Biochemist: The target is a CRISPR-associated protein (Cas_Cas02710) from an unclassified Pelotomaculum, possibly just one domain of it: MNNDQIAQKSVTLLSPLGLSPGLLYSALMTIKPQRLVLLTSAEGEHSLAEIIRRADYRGPVEVVRVDDPFNCFNQAGQKVDEVLDLIGRGPCVVNITGGTTALQFIIQRAGSALENRGVQVHYAALIDRRDVQAQKDDPWVVGELVRVM

The starting design is an 88-residue minibinder: QLTEKQIIRELVNSSYLEYNEGNKEALEILKKLLKKYSEYYSTLGYYIMFYAAFDGDKELFDFLKKQFPEQYKKFVEIVKEEYKKEKQ

Folding the sequences together gives this model.
Amino acid sequence: MNNDQIAQKSVTLLSPLGLSPGLLYSALMTIKPQRLVLLTSAEGEHSLAEIIRRADYRGPVEVVRVDDPFNCFNQAGQKVDEVLDLIGRGPCVVNITGGTTALQFIIQRAGSALENRGVQVHYAALIDRRDVQAQKDDPWVVGELVRVM
Amino acid sequence: QLTEKQIIRELVNSSYLEYNEGNKEALEILKKLLKKYSEYYSTLGYYIMFYAAFDGDKELFDFLKKQFPEQYKKFVEIVKEEYKKEKQ
């Protein structure tokens, strides 16, 4: 998805935030959403302030928090409901990269639930081709945006 | 078919976006909404604190500090941690 093609005031980015900040940074830099809804843990949220500062993101931020990002499958229904409550009906880009398996399980179920509600949903992947250590050493490198659907 | 909570959230977000785009009259609307609904929307005030602090927007920052004291404590903790990182 191209930012020029979705330059609307109400575009919401739905994304996980794990301990690797670079994928959310890349999503903010390439998608330039007007609103941000995140699924993360307390520990994952620690990097958020730096991410939004580096991306010069100034829009609203909503955080849906899980207790254990590695094992929050039992919270999935509640967290999907919380995400749907926050996003409303505007168009949404769902970042299907980053976070843990459990966070992605919830994120993608939320995407499906939004589609069932009639929300215009686009799925995006953010690709950083550098190895894991390089990404940890310098997360502030803009990756490649791939529109999946 | 939006719930009352969803409508209020949209009003808060729209008011903030209008203010952020230069409509200074939207600030009073935003303040009223956040004051009336602070128990349900406190997380929004937290991140707007960072924006207000970075922009030097004292009026908005002082309102948010008073309205969201627990989020202000978190803001202070994060600012302290960022300062320590820069010193290292």

Structural biologist: Every structure and binding outcome here comes from computation rather than experiment.

Biochemist: What is the predicted effect of K74R on binding?

Structural biologist: Positive. Yet Lys74, in the binder's fourth helix, lies near the like-charged Arg65 of the target, and arginine does the same. The binder's Arg9 also loses its salt bridge to target Asp85, so the contacts don't explain the gain. This variant becomes the parent.

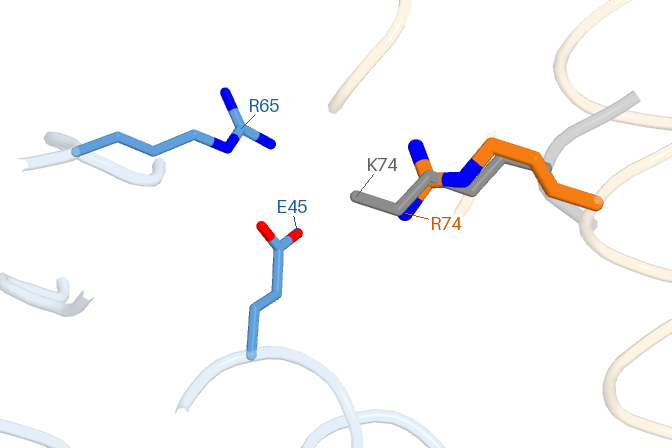
K74R near target Glu45 and Arg65, with the old side chain gray, the new one orange and target residues blue. Throughout, dashed lines are the polar contacts of just the one model drawn; the text follows the consensus of the predictions, so the two can differ.

Biochemist: Is the Y51V variant expected to bind less well than that parent?

Structural biologist: No, it is predicted to bind better. Tyr51, in the second helix, packs against target Ile52, Tyr57, Arg58 and Gly59 and hydrogen-bonds to the Gly59 backbone. Valine touches only Arg58, but hydrogen bonds appear elsewhere, from binder Asn20 to the backbone of target Arg58 and from binder Thr43 to target Arg65. Perhaps the smaller side chain lets the helices settle more closely. Val51 is carried forward.

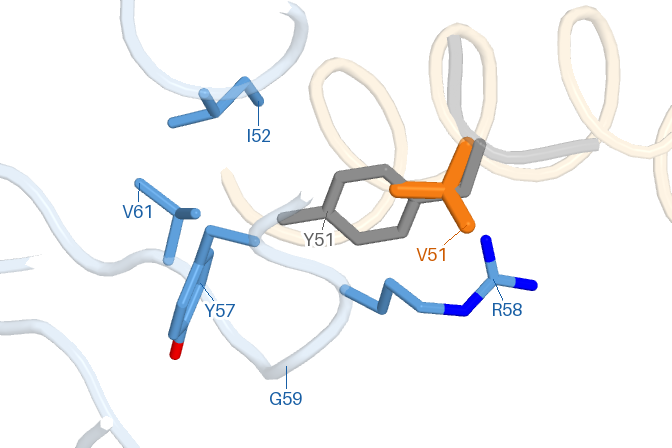
Y51V with target Ile52, Tyr57, Arg58, Gly59 and Val61.

Biochemist: Is F50M bad news for binding?

Structural biologist: Yes, predicted binding suffers. Phe50, also in the second helix, rests on target Ala49, and so does methionine. A flexible chain replaces a rigid ring, but the unchanged contact offers no clear explanation. The parent keeps Phe50.

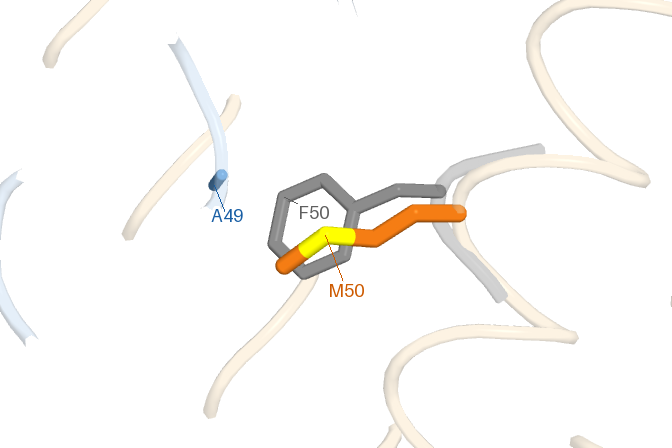
F50M beside target Ala49.

Biochemist: What happens to affinity when K85H is introduced?

Structural biologist: Computed affinity falls. Lys85, in the fourth helix, forms a salt bridge with target Glu50, whereas histidine makes no lasting contact. Being shorter and mostly uncharged, it probably cannot replace that pairing, so Lys85 stays.

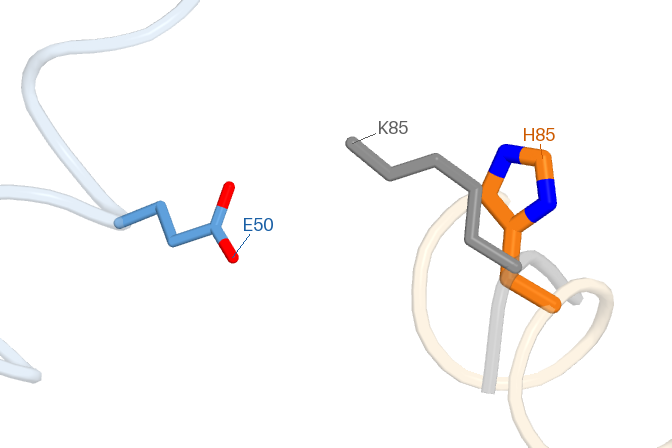
K85H beside target Glu50.

Biochemist: Is the L44K/E81I variant a stronger binder than the parent?

Structural biologist: No, it is predicted to be far weaker. In the parent, Leu44 of the second helix lies against target Pro60, and Glu81 of the fourth hydrogen-bonds to target His46. The variant has no reliable placement on the target. Adding charge at a nonpolar contact or removing a hydrogen-bonding group could each hurt, and this pair cannot separate them. Neither is kept.

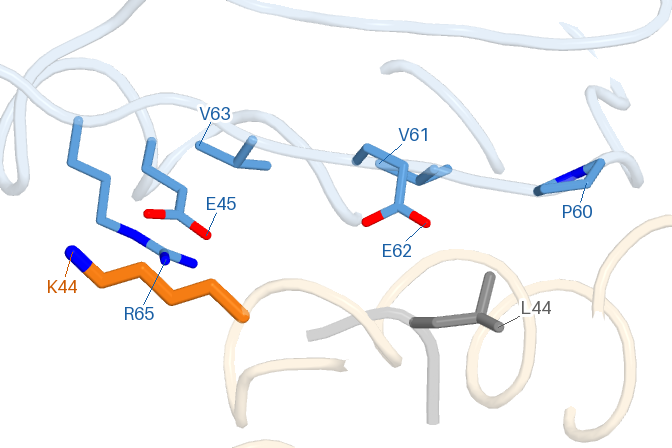
L44K, with the variant laid onto the parent's pose, near target Glu45, Pro60, Val61, Glu62, Val63 and Arg65.

Biochemist: Does Y47F raise, lower or preserve binding?

Structural biologist: It lowers predicted binding sharply. Tyr47, in the second helix, nestles among target Glu45, Leu48, Ile52 and Val61, and hydrogen-bonds to Glu45. With phenylalanine, the binding arrangement becomes uncertain. Only the hydroxyl is removed, which suggests that its hydrogen bond helps position the ring. Tyr47 stays.

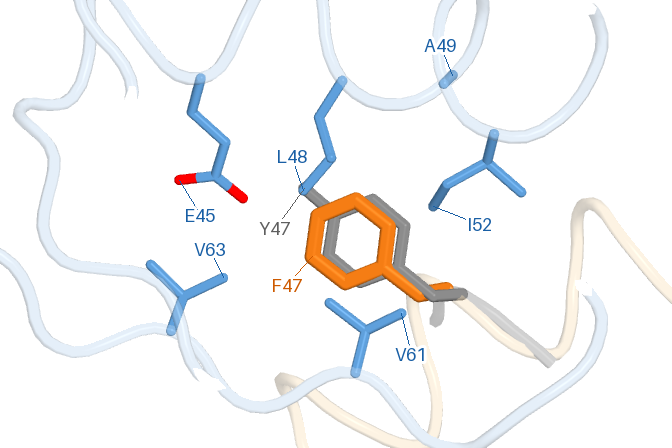
Y47F among target Glu45, Leu48, Ala49, Ile52, Val61 and Val63.

Biochemist: What effect does L44H have on binding?

Structural biologist: A strongly negative one, by prediction. The binder shifts, and histidine trades leucine's contact with target Pro60 for packing against Glu45, Leu48 and Val63 and a hydrogen bond to Glu45. Binder Ser14, Glu21 and Ile48 also gain contacts. However, binder Thr43 lets go of target Val63 and Arg65, and binder Tyr47 loses its bond to Glu45. The new contacts apparently cannot make up for the displaced ones, and Leu44 remains.

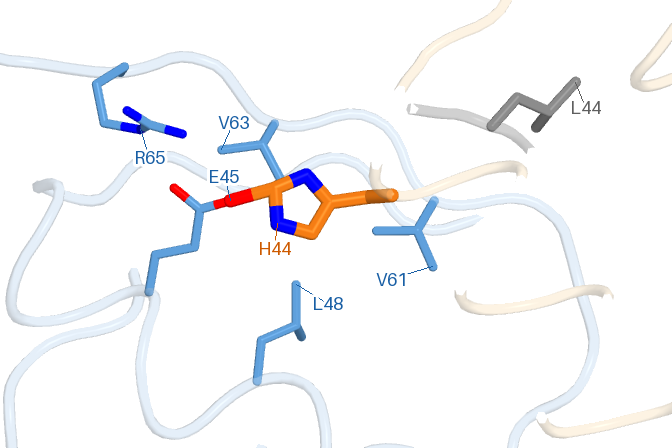
L44H, with the parent laid onto the new pose, near target Glu45, Leu48, Val61, Val63 and Arg65.

Biochemist: Does the T43W variant bind less well than the parent?

Structural biologist: Yes, much less well in the model. Thr43, in the second helix, suits the target strand it faces, packing on Val63 while hydrogen-bonding to Arg65. Tryptophan merely grazes Arg65. Its ring is probably too large for this spot, and it is not kept.

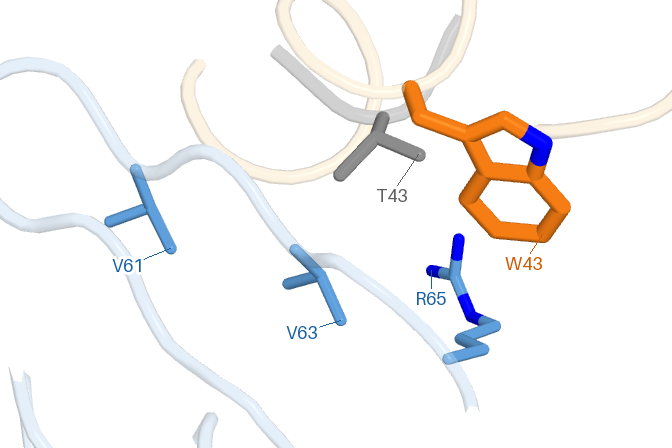
T43W beside target Val61, Val63 and Arg65.

Biochemist: Is T43Y bad news for the interaction?

Structural biologist: Yes, predicted binding suffers badly, and no dependable pose emerges. Tyrosine has a hydroxyl, as threonine does, but holds it much farther from the backbone. Together with tryptophan, this suggests that a bulky ring cannot reproduce threonine's close fit against target Val63 and Arg65. Thr43 stays.

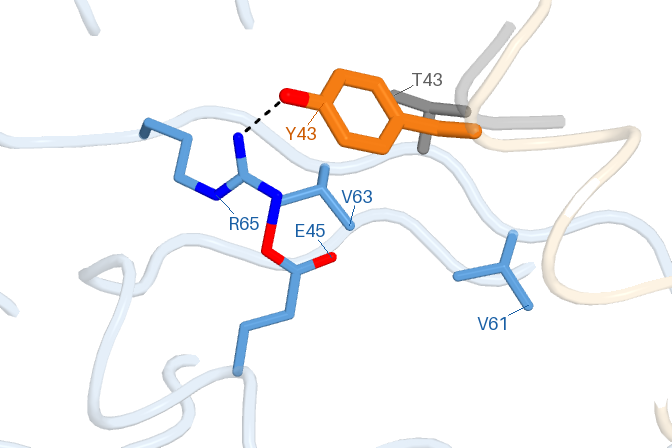
T43Y near target Glu45, Val61, Val63 and Arg65.

Biochemist: What happens to affinity with L44R?

Structural biologist: Predicted affinity falls steeply. Where leucine sits against target Pro60, arginine leaves the binder without a convincing position. Histidine and arginine each cost a great deal alone, as does the pair containing lysine, so I infer that this site prefers a nonpolar side chain. The parent is unchanged.

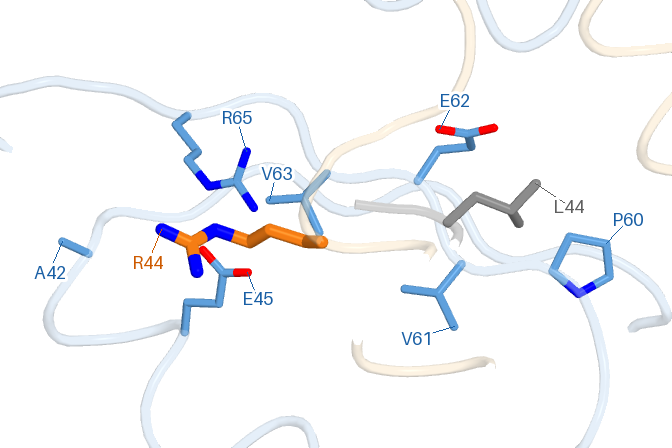
L44R, with the variant laid onto the parent's pose, near target Ala42, Glu45, Pro60, Val61, Glu62, Val63 and Arg65.

Biochemist: Is the R9Y variant stronger than the parent?

Structural biologist: No, it is computed to be far weaker. Arg9, in the first helix, leans on target Leu86, and with tyrosine the complex cannot be modelled with confidence. Arginine's positive charge may suit the nearby acidic Glu62 and Asp85 of the target, although this parent shows no steady salt bridge to either. Arg9 stays.

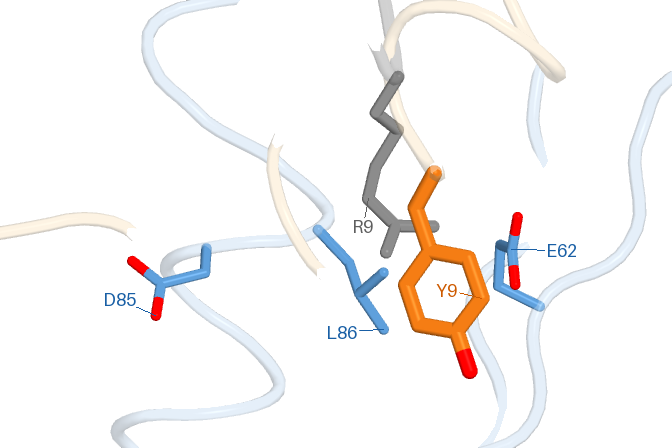
R9Y near target Glu62, Asp85 and Leu86.

Biochemist: Does Y41F/E82L raise, lower or preserve binding?

Structural biologist: It raises predicted binding. Glu82, in the fourth helix, presses against the like-charged Glu50 of the target, and leucine keeps the packing without the repulsion. Tyr41, in the second helix, has no steady target contact, while phenylalanine just brushes Glu62. Binder Thr43 also gains packing on target Glu62. Charge relief is a plausible reason, but neither substitution is tried alone, so neither can take the credit. Both enter the parent.

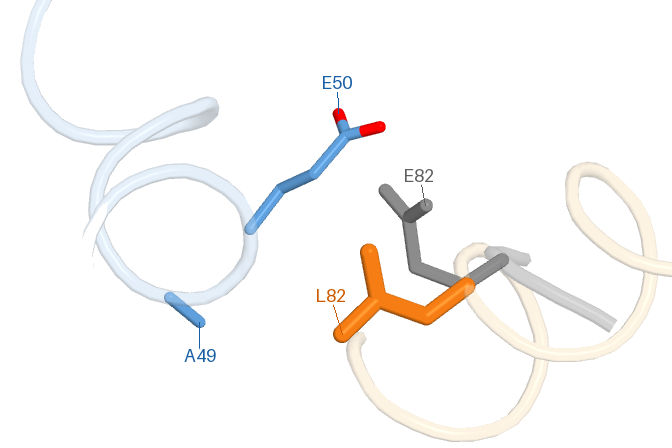
E82L beside target Ala49 and Glu50.

Biochemist: On this new parent, what is the effect of Y47F?

Structural biologist: Negative in the prediction, though less severe than before. Phenylalanine retains the packing on target Glu45, Leu48, Ile52 and Val61 but cannot hydrogen-bond to Glu45, and binder Thr43 loses contact with target Glu62. A loss on both backgrounds supports a role for the hydroxyl, and Tyr47 is retained.

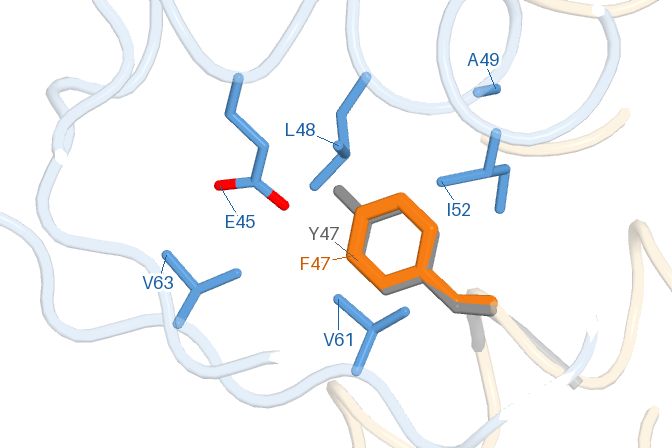
Y47F with target Glu45, Leu48, Ala49, Ile52, Val61 and Val63.

Biochemist: And does F50M bind less well than this parent?

Structural biologist: No, it is predicted to bind about as well. Methionine keeps phenylalanine's contact with target Ala49 and now reaches Ile52 too. Binder Arg74 gains a salt bridge to target Glu45, while binder Glu81 loses its hydrogen bond to target His46. These changes may offset one another. The cost of methionine seems to depend on the background, and with no gain, Phe50 stays.

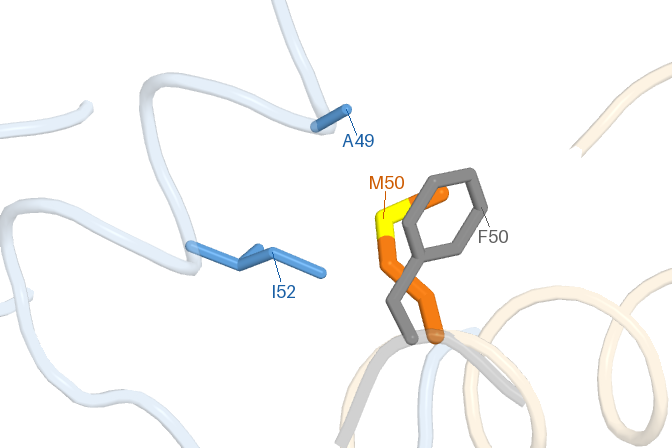
F50M beside target Ala49 and Ile52.

Biochemist: Is E86W bad news for binding?

Structural biologist: No, the prediction is roughly neutral. Glu86, near the end of the fourth helix, forms a salt bridge with target Arg53. Tryptophan only skims target Glu50, Arg53 and Arg54. Either the bridge contributes little or those light contacts replace it. The parent keeps Glu86.

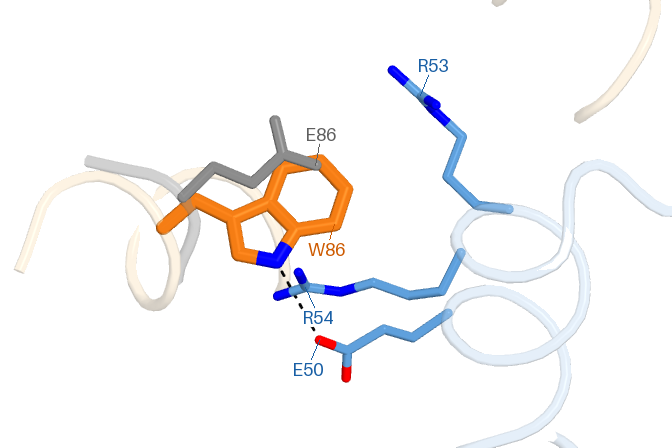
E86W near target Glu50, Arg53 and Arg54.

Biochemist: What happens to affinity when E10D/Y16H is introduced?

Structural biologist: Modelled affinity drops sharply. Both positions are in the first helix, where Glu10 forms a salt bridge with target Arg35, and Tyr16 covers the target loop from Arg58 to Pro60 and hydrogen-bonds to the Arg58 backbone. The variant finds no trustworthy pose. Both replacements are shorter and may fail to reach, but either could be responsible. Neither is adopted.

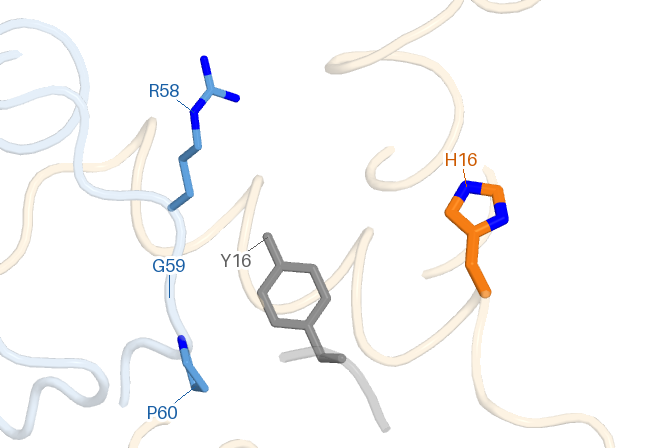
Y16H, with the variant laid onto the parent's pose, beside target Arg58, Gly59 and Pro60.

Biochemist: Is the N20L variant a stronger binder than the parent?

Structural biologist: No, it is predicted to be about equivalent. Asn20, in the first helix, hydrogen-bonds to the backbone of target Arg58. Leucine packs against that residue instead, and binder Gln6 gains a hydrogen bond to the backbone of target Asp85. Polar and nonpolar contacts both appear acceptable here. Asn20 stays.

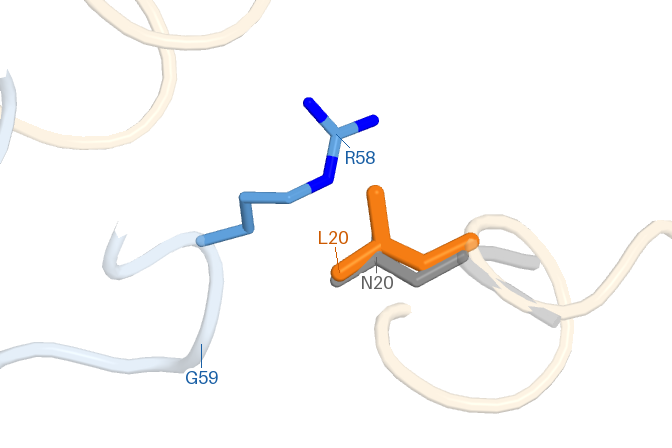
N20L beside target Arg58 and Gly59.

Biochemist: Does L17I raise, lower or preserve binding?

Structural biologist: It essentially preserves predicted binding. Leu17, in the first helix, packs against target Arg35 and Pro60. Isoleucine keeps these and adds Gln34, while binder Thr43 loses its packing on target Glu62. Similar size and hydrophobicity probably explain the tolerance. Leu17 is retained.

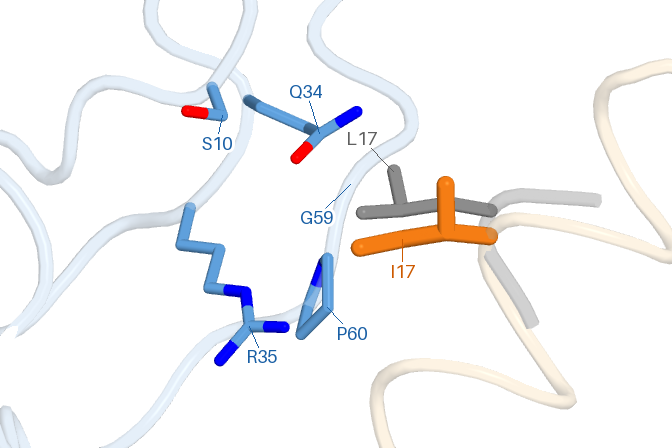
L17I with target Ser10, Gln34, Arg35, Gly59 and Pro60.

Biochemist: What is the effect of F54D?

Structural biologist: Neutral, as predicted binding hardly moves. Phe54, in the second helix, lies against target Arg53, and aspartate forms a salt bridge with it instead. Binder Tyr47 gains packing on target Ala49, while binder Thr43 loses it on target Glu62. Arginine can partner either a ring or an acid, which may explain the even trade. Phe54 stays.

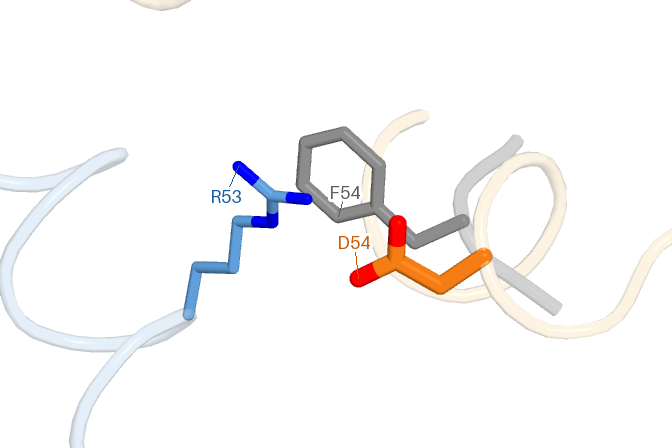
F54D beside target Arg53.

Biochemist: Which design is best overall?

Structural biologist: The one carrying Y41F/Y51V/K74R/E82L, which has a confidently modelled interface and is predicted to bind far better than the starting design. Its sequence is: QLTEKQIIRELVNSSYLEYNEGNKEALEILKKLLKKYSEYFSTLGYYIMFVAAFDGDKELFDFLKKQFPEQYKRFVEIVKELYKKEKQ

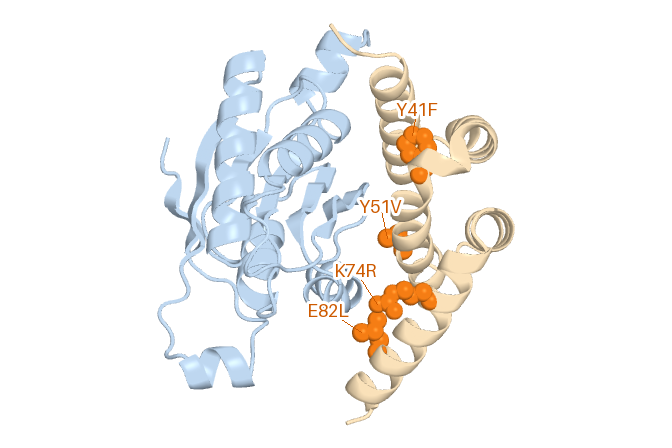
The whole final complex, with the target pale blue, the binder pale orange and side chains that differ from the start as orange spheres.

Biochemist: So what does this target want from a binder?

Structural biologist: The predictions favor a closely fitting second helix. That means a small hydrogen-bonding side chain like Thr43 against target Val63 and Arg65, nonpolar Leu44 on target Pro60, and Tyr47 packed by target Leu48, Ile52 and Val61 with its hydroxyl on Glu45. Binder position 51 does better with compact valine than with tyrosine.

Around that center, they favor keeping binder Arg9 by target Glu62 and Leu86, and binder Lys85 paired with target Glu50. Binder Glu10 and Tyr16 are worth keeping for target Arg35 and the loop from Arg58 to Pro60, though the evidence covers only the pair. The same caveat applies to binder Phe41 with Leu82, the latter removing an acid beside target Glu50. Binder Arg74 is favored without a clear structural reason, while positions 17, 20, 54 and 86 tolerate the alternatives tried.

In the binder, the predictions argue against bulky rings at 43, polar or positively charged side chains at 44, removing the hydroxyl at 47, and giving up the long basic side chains at 9 and 85.